Interviewer: The target is bacterial N-(5'-phosphoribosyl)anthranilate isomerase: MFVKVCGLKTFEQIDKAVELGYDAVGFVMHKPSKRYVNAEEAAGLIKHAQGRIKTFVVGVTFDEVKEAAHLADYVQVSEAVSLPNLAYASDRDERDVKCALFVYDASRGSGVYKGFPEWLSAYRDKLLISGGLSPENAAGSVRAVRPFGADVSSGVEKDGVKDYELMKKFINAVRGADI

The starting binder is: NELEKEIEEVKEEYKEALEEAIERGIDEKESSYAKEYGEYAFKTVKLLDEESKKKLIRNAKEYIKFLEEQ

Predicted complex (target, then binder):
Amino acid sequence: MFVKVCGLKTFEQIDKAVELGYDAVGFVMHKPSKRYVNAEEAAGLIKHAQGRIKTFVVGVTFDEVKEAAHLADYVQVSEAVSLPNLAYASDRDERDVKCALFVYDASRGSGVYKGFPEWLSAYRDKLLISGGLSPENAAGSVRAVRPFGADVSSGVEKDGVKDYELMKKFINAVRGADI
Amino acid sequence: NELEKEIEEVKEEYKEALEEAIERGIDEKESSYAKEYGEYAFKTVKLLDEESKKKLIRNAKEYIKFLEEQ
């Protein structure tokens, strides 16, 4: 199963994600985010990661990520942009949006254990489940939804900083459930 | 160098694919995204290392194919 960790800001965090067997890392270019990196920082992080792990640039709009979009493997935005490598982030059924990946954002506040609507089955082959995932709910979420992959950010942090033991627990839980 | 020559060729192919897609009537918002993507992608080529140049070529060729399908 495809496993992504988002909101990385340092080379060490990338190296750890690679060591733990993550498939992708995400760099957040949305200024209001505590995990924000600017375009120059994102380019440096992508350069460090390339060849070893897939990279996402993440924002709300294309305008936020446009300066680094050409370097990344995926462009993750909540805007329905016509891009071949779009990872479309939404919490609604929008089947007319062409995307390489559909990222379901459950951050609307419902617990992951309640929150996966039946219409997600239409996206299963390109679905990343996201929003509120953690080592504790990952296995249940994966078994219930059977997605293409899972995405985590705050669920593997302590005090807003990526915690490598939580990152290890998360990927082990996801892959243990993907039997 | 050889990668920079290939990038110049891809840049011209990208521009042509975009112009042809515009002629076929792609949405104005989509053409704007493709223009901005190309502007940033091809502007800093000489500053890119070899792996970044290879990534740029691959990504741009995928976008060319995408534009041709519009």
């Amino acid at each position: 199963m495809f496993v992504k960790v988002c909101g990385l800001k340092t080379f060490e965090q990338i190296d750890k994600a690679v060591e733990l067997g993550y498939d992708a890392v995400g760099f957040v270019m949305h200024k209001p985010s505590k995990r924000y990196v600017n375009a120059e920082e994102a380019a440096g992080l992508i350069k460090h990661a390339q060849g070893r792990i897939k990279t996402f640039v993440v924002g709300v709009t294309f305008d936020e990520v446009k300066e680094a979009a050409h370097l990344a493997d995926y462009v993750q935005v909540s805007e329905a942009v016509s891009l071949p490598n779009l990872a479309y982030a939404s919490d609604r059924d929008e089947r007319d949006v062409k995307c390489a990946l559909f990222v379901y954002d459950a951050s609307r506040g419902s617990g992951v254990y309640k929150g996966f609507p039946e219409w997600l089955s239409a996206y299963r082959d390109k679905l990343l489940i996201s929003g509120g995932l953690s080592p504790e709910n990952a296995a249940g979420s994966v078994r219930a939804v059977r997605p293409f992959g899972a995405d985590v950010s705050s669920g593997v942090e302590k005090d807003g900083v990526k915690d490598y033991e939580l990152m290890k627990k998360f990927i082990n839980a996801v892959r243990g459930a993907d039997i | 160098n050889e990668l920079e020559k290939e990038i110049e060729e891809v840049k011209e192919e990208y521009k042509e694919a975009l112009e042809e897609a515009i002629e076929r009537g792609i949405d104005e918002k989509e053409s704007s995204y493709a223009k901005e993507y190309g502007e940033y992608a091809f502007k800093t080529v000489k500053l890119l290392d070899e792996e970044s140049k290879k990534k740029l070529i691959r990504n741009a060729k995928e976008y060319i194919k995408f534009l041709e399908e519009q």

Designer: Every structure and effect here is computed, and none is measured.

Interviewer: Tell me whether the design with glutamine in place of binder Glu30 (helix 2) and glycine in place of loop residue Leu48 gains or loses affinity.

Designer: Neither; predicted affinity is about unchanged. Neither version docks convincingly, leaving no contacts to compare. The starting sequence remains the template.

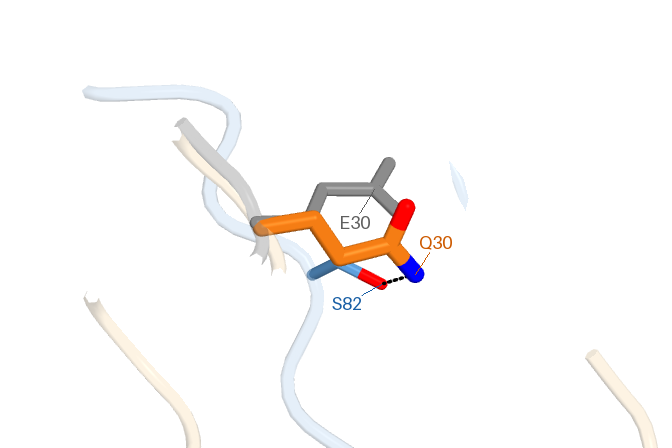
Glutamine in place of Glu30 near target Ser82, with the old side chain gray, the new orange and target residues blue. Throughout, dashed lines are the polar contacts of just the one model drawn; the description keeps to bonds found in a majority of the models.

Interviewer: In which direction does lysine in place of binder loop residue Leu47 push binding?

Designer: Upward, by prediction. A definite pose appears, though Lys47 makes no lasting target contact, so the benefit may be indirect. This becomes the template.

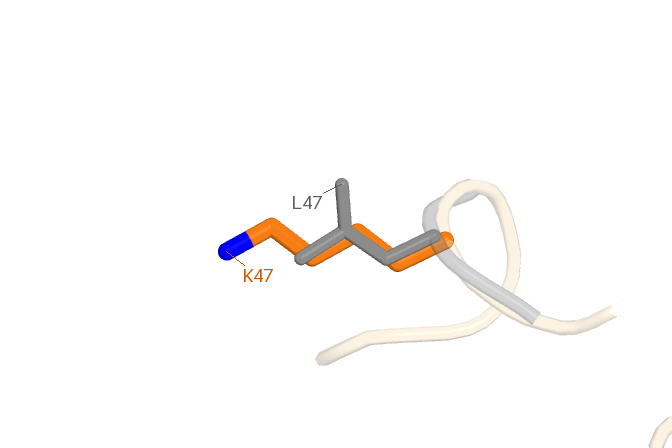
Lysine in place of Leu47, with no target residue nearby.

Interviewer: Should I expect methionine in place of Lys55 and phenylalanine in place of Tyr63, both in binder helix 3, to boost binding?

Designer: Yes, a boost is likely. Met55 still packs against target Leu71, giving up lysine's hydrogen bond there and its salt bridge to target Asp73. Phe63 keeps target Leu83 and Pro84 but loses a hydrogen bond to target Ser82. These greasy patches may prefer nonpolar partners. Both mutations carry forward.

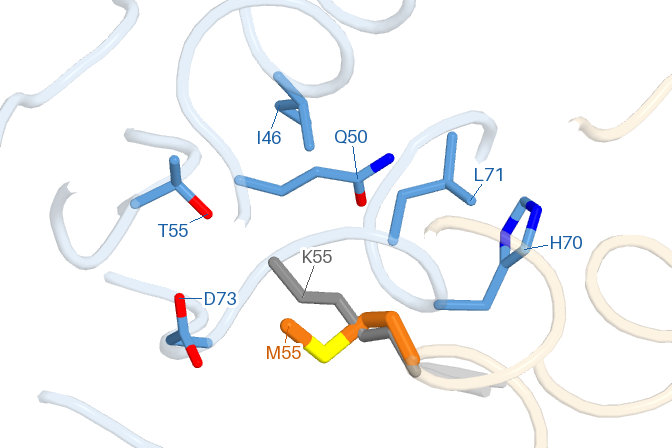
Methionine in place of Lys55, near target His70, Leu71 and Asp73.

Interviewer: Do lysine in place of binder Tyr37 (helix 2) and tyrosine in place of Phe66 (helix 3) bring stronger binding than the template's?

Designer: No, predicted binding weakens sharply, and the pose becomes uncertain. Tyr37 packs on target Ala69 and His70, and Phe66 on target Ser82, Leu83 and Pro84. A charge or hydroxyl could disrupt either patch.

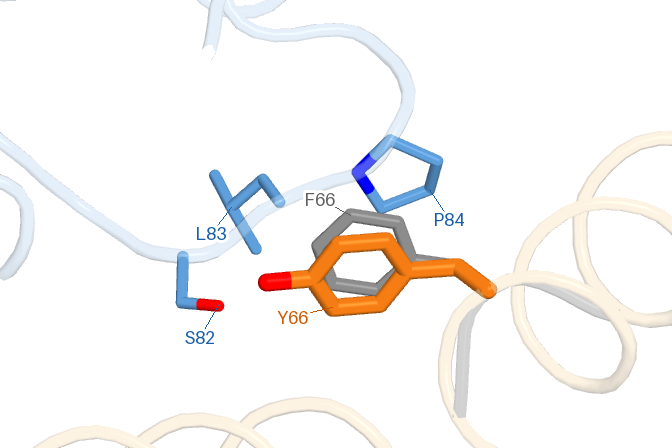
Tyrosine in place of Phe66, laid onto the template's pose by target Ser82, Leu83 and Pro84.

Interviewer: Does the binder gain or lose affinity with histidine in place of Ala41 (helix 2) and lysine in place of Met55?

Designer: It loses a great deal in the model, with no reliable pose. Lys55 has docked before, so I suspect histidine crowds the spot where Ala41 meets target His70.

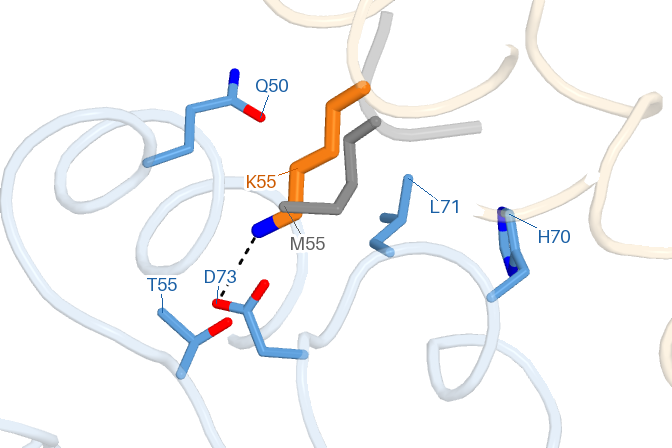
Lysine in place of Met55, near target His70, Leu71 and Asp73.

Interviewer: Which way do alanine in place of binder Tyr40 (helix 2) and glycine in place of Glu51 (helix 3) push binding?

Designer: Far upward, by prediction. Ala40 keeps target Glu67 but releases target Lys66, while Gly51 only grazes target Gln50, where glutamate packed. Less bulk may let the helices settle: binder Tyr37 reaches target Phe62, binder Lys43 forms a salt bridge with target Glu67, and binder Ser52 gains a backbone hydrogen bond to target Gln50. This is the new template.

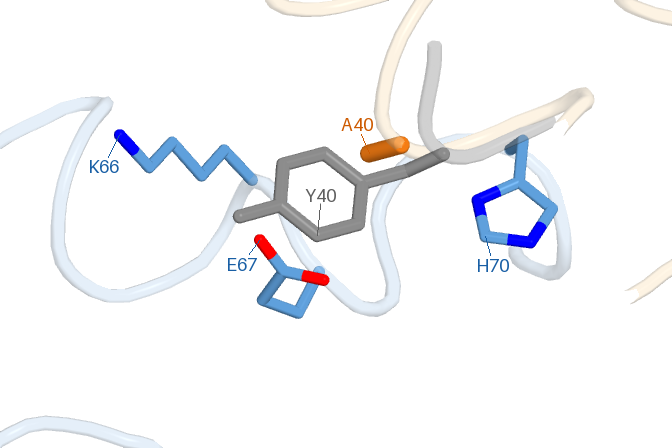
Alanine in place of Tyr40, near target Lys66, Glu67 and His70.

Interviewer: Should I expect a boost from phenylalanine in place of binder Tyr33 and arginine in place of Glu36 (both helix 2), glutamine in place of loop residue Asp49, and lysine in place of Met55?

Designer: No, expect a decline. Arg36 forms salt bridges with target Asp63 and Glu79, Lys55 with target Asp73, and Gln49 hydrogen-bonds to target Lys47. But Phe33 cannot hydrogen-bond to target Glu79 as tyrosine does, and binder Tyr37, Ala40 and Ser52 each lose a contact. The new charge pairs apparently don't compensate.

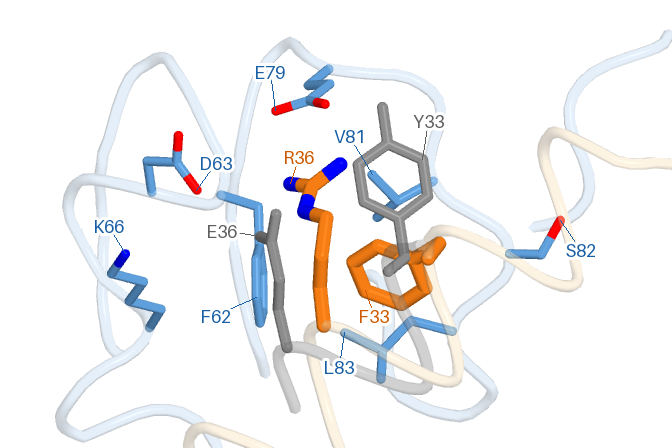
Phenylalanine in place of Tyr33 and arginine in place of Glu36, near target Phe62, Asp63 and Glu79.

Interviewer: Is binding stronger with arginine in place of binder Lys29 (helix 2) and, in helix 3, aspartate in place of Ser52, glutamine in place of Glu62 and valine in place of Phe63?

Designer: No, modelled binding weakens. Asp52 reaches target Leu71 but loses the backbone hydrogen bond to target Gln50, and Val63 offers target Leu83 and Pro84 a smaller surface. Either could matter; positions 29 and 62 hardly touch the target.

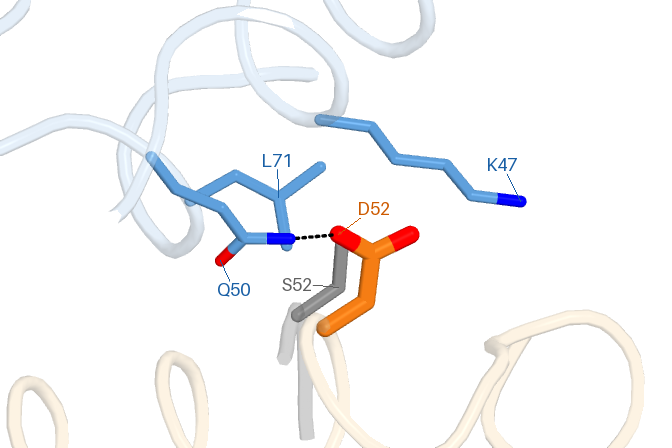
Aspartate in place of Ser52, near target Lys47, Gln50 and Leu71.

Interviewer: Tell me whether glutamate in place of binder Lys15 (helix 1) and serine in place of loop residue Thr44 raise or lower affinity.

Designer: They raise predicted affinity, and both join the template. Neither position holds a target contact before or after, so contacts don't explain it.

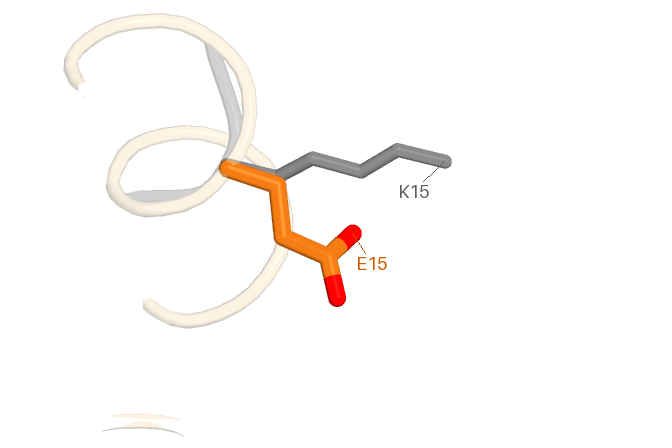
Glutamate in place of Lys15, with no target residue nearby.

Interviewer: In which direction does aspartate in place of binder Glu36 push binding?

Designer: Nowhere; predicted binding stays about level. Either acid pairs with target Lys66 while sitting near the like charge of target Asp63. Glu36 stays.

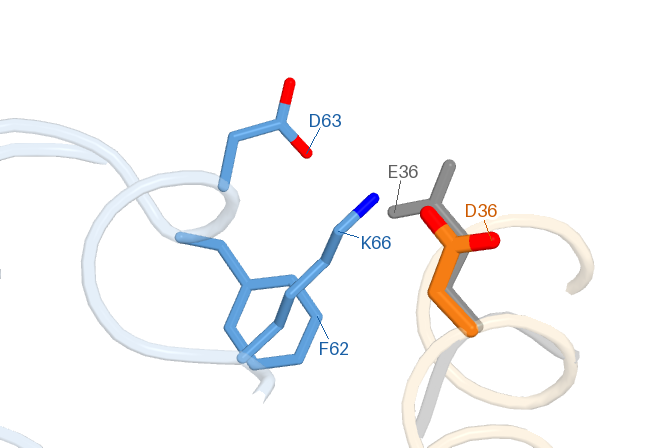
Aspartate in place of Glu36, near target Asp63 and Lys66.

Interviewer: Would phenylalanine in place of binder Glu30, isoleucine in place of Lys43 (helix 2), glycine in place of Met55 and tyrosine in place of Phe66 boost binding?

Designer: No, expect a steep decline and no dependable pose. Isoleucine cannot form the salt bridge to target Glu67, and glycine has no side chain for target Leu71. Phe30 alters a contact with target Ser82, and Tyr66 again accompanies a lost pose, but no mutation is isolated.

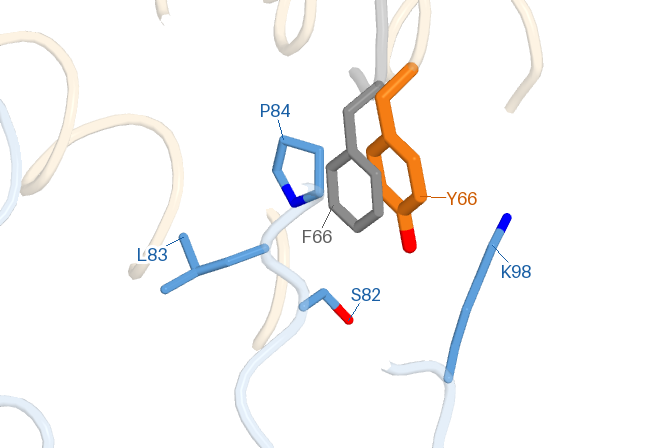
Tyrosine in place of Phe66, near target Ser82, Leu83, Pro84 and Lys98.

Interviewer: Do tyrosine in place of binder Lys43 and tyrosine in place of Glu69 (helix 3) bring about stronger binding?

Designer: No, predicted binding weakens. Neither tyrosine finds a steady partner. Losing the salt bridge to target Glu67 is the likelier cost, since Glu69 only brushes target Lys98.

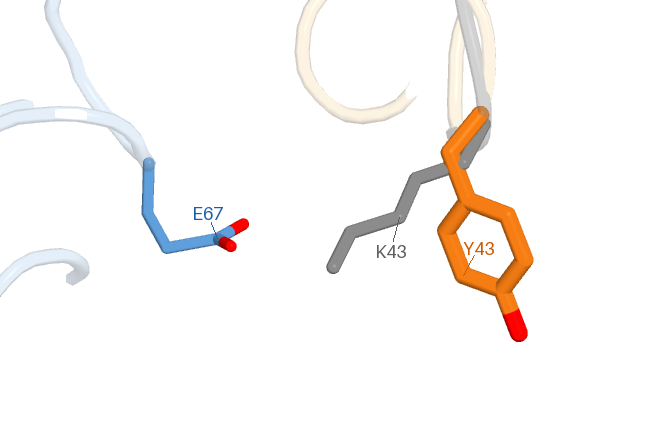
Tyrosine in place of Lys43, near target Glu67.

Interviewer: Does the binder gain or lose affinity with phenylalanine in place of loop residue Ile26, glutamine in place of Glu30, lysine in place of Arg58 (helix 3) and valine in place of Phe66?

Designer: It gains predicted affinity. Where glutamate only packs on target Ser82, Gln30 hydrogen-bonds to it and to the backbone of target Ala80, and packs on target Val81. An amide can donate hydrogen bonds, which plausibly suits this loop. Phe26 skims target Ser82, Val66 keeps target Ser82 and Pro84, and Lys58 drops arginine's salt bridge to target Asp73. The mutations share the credit and enter the template.

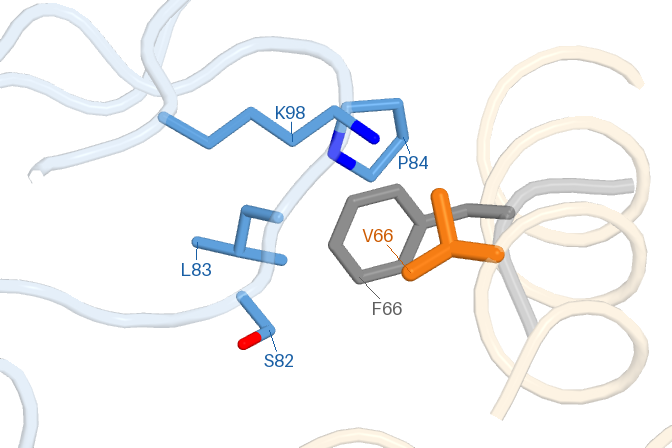
Valine in place of Phe66, near target Ser82, Leu83, Pro84 and Lys98.

Interviewer: Which way does aspartate in place of binder Glu50, in helix 3, push binding?

Designer: Neither way, by prediction. Neither acid engages the target steadily, and Glu50 stays.

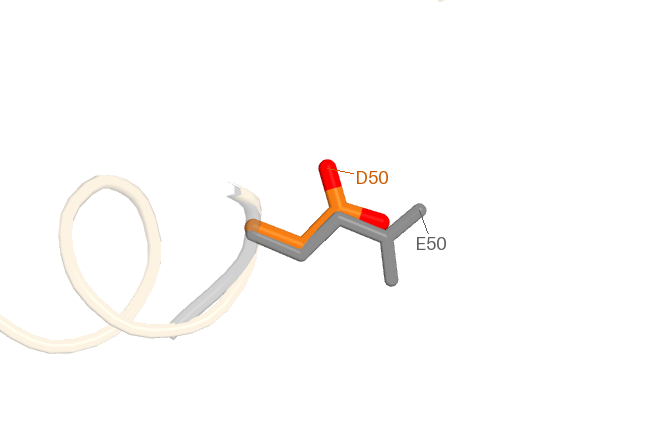
Aspartate in place of Glu50, with no target residue nearby.

Interviewer: Should I expect a boost from phenylalanine in place of binder Leu48, serine in place of Asp49, alanine in place of Val66 and alanine in place of Glu69?

Designer: No, expect a decline. Phe48 gains target His70 and Ser49 keeps target Lys47, but Ala66 scarcely reaches target Pro84, and binder Ser52 loses a hydrogen bond to target Gln50. Alanine may be too small at 66.

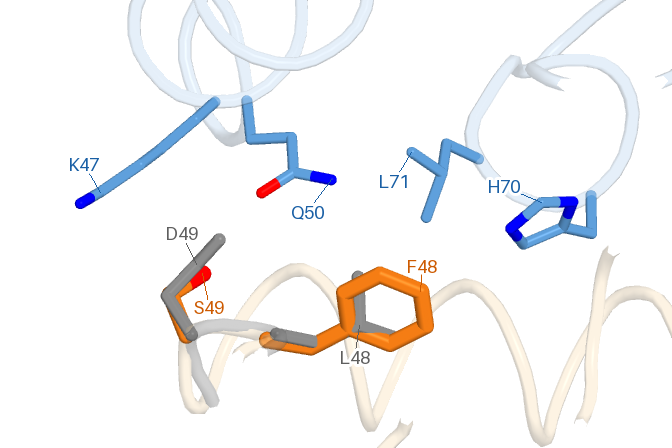
Serine in place of Asp49 and phenylalanine in place of Leu48, near target Lys47, Gln50 and His70.

Interviewer: Do glutamine in place of binder Tyr33 and alanine in place of Glu62 strengthen binding?

Designer: No; predicted binding roughly matches the template's. Gln33 preserves the packing on target Phe62 and Val81 and the hydrogen bond to target Glu79, while Ala62 still meets target Pro84. Binder Lys29 gains a salt bridge to target Glu79, but binder Gln30 loosens its grip. The template stands.

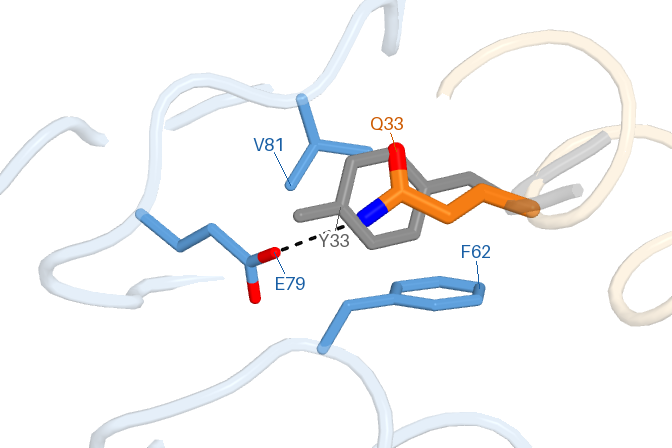
Glutamine in place of Tyr33, near target Phe62, Glu79 and Val81.

Interviewer: Tell me whether affinity rises or falls with methionine in place of binder Gln30, lysine in place of Tyr33, arginine in place of Glu36 and isoleucine in place of Ala41.

Designer: It falls steeply in the model, with no trustworthy pose. Methionine cannot reproduce glutamine's hydrogen bonds, Lys33 and Arg36 add positive charge near target Lys66, and isoleucine may crowd target His70. The blame cannot be divided.

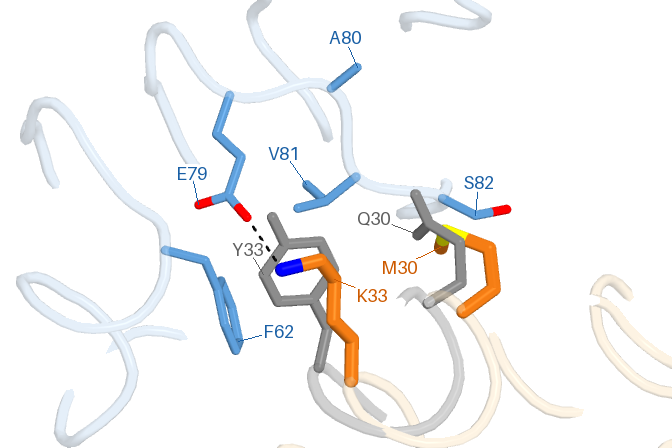
Methionine in place of Gln30 and lysine in place of Tyr33, near target Phe62, Glu79 and Ser82.

Interviewer: In which direction do glycine in place of binder Glu20 (helix 1) and glutamine in place of Tyr33 push binding?

Designer: Predicted binding stays about where it is. Position 20 has no steady target contact, Gln33 again keeps tyrosine's partners, and gains at binder Phe26, Lys29 and Phe63 seem to offset losses at Gln30. Neither mutation is kept.

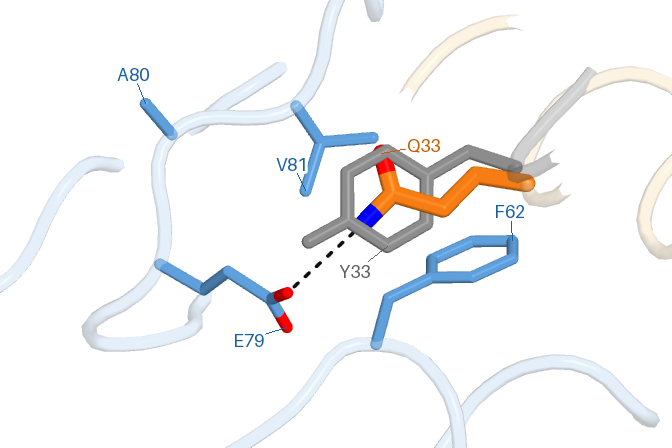
Glutamine in place of Tyr33, near target Phe62, Glu79 and Val81.

Interviewer: Which design is best overall?

Designer: The template that introduces Phe26, Gln30, Lys58 and Val66, predicted to bind far better than the start: NELEKEIEEVKEEYEEALEEAIERGFDEKQSSYAKEYGEAAFKSVKKLDEGSKKMLIKNAKEFIKVLEEQ

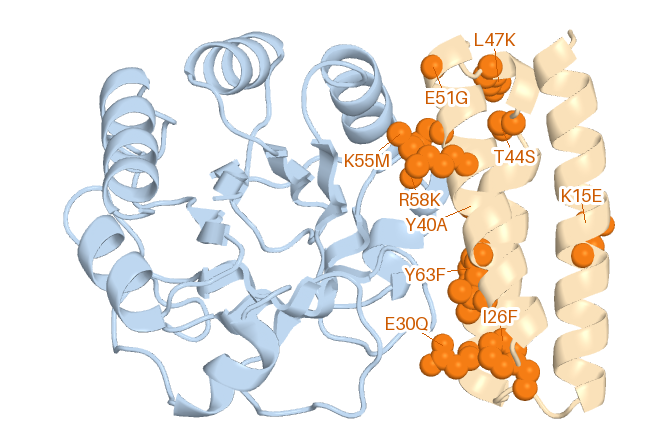
The final complex, with the target pale blue, the binder pale orange and side chains differing from the start as orange spheres.

Interviewer: What does this target want from a binder?

Designer: Binder helices 2 and 3 carry the interface. The predictions favor nonpolar packing: Met55 on target Leu71, Phe63 and Val66 around target Pro84, and Tyr37 across target Phe62, Ala69, His70 and Leu83. They favor small residues at binder 40, 41 and 51, and well-placed polar groups: Gln30 for the target's Ala80–Ser82 loop, tyrosine or glutamine at 33 and lysine at 43 for target Glu79 and Glu67 respectively, and Ser52 for target Gln50.

They disfavor bulk at binder 41, charge at 37, tyrosine or alanine at 66, and removing Lys43, although each of those comes alongside other mutations. Extra salt bridges alone do not guarantee better predicted binding.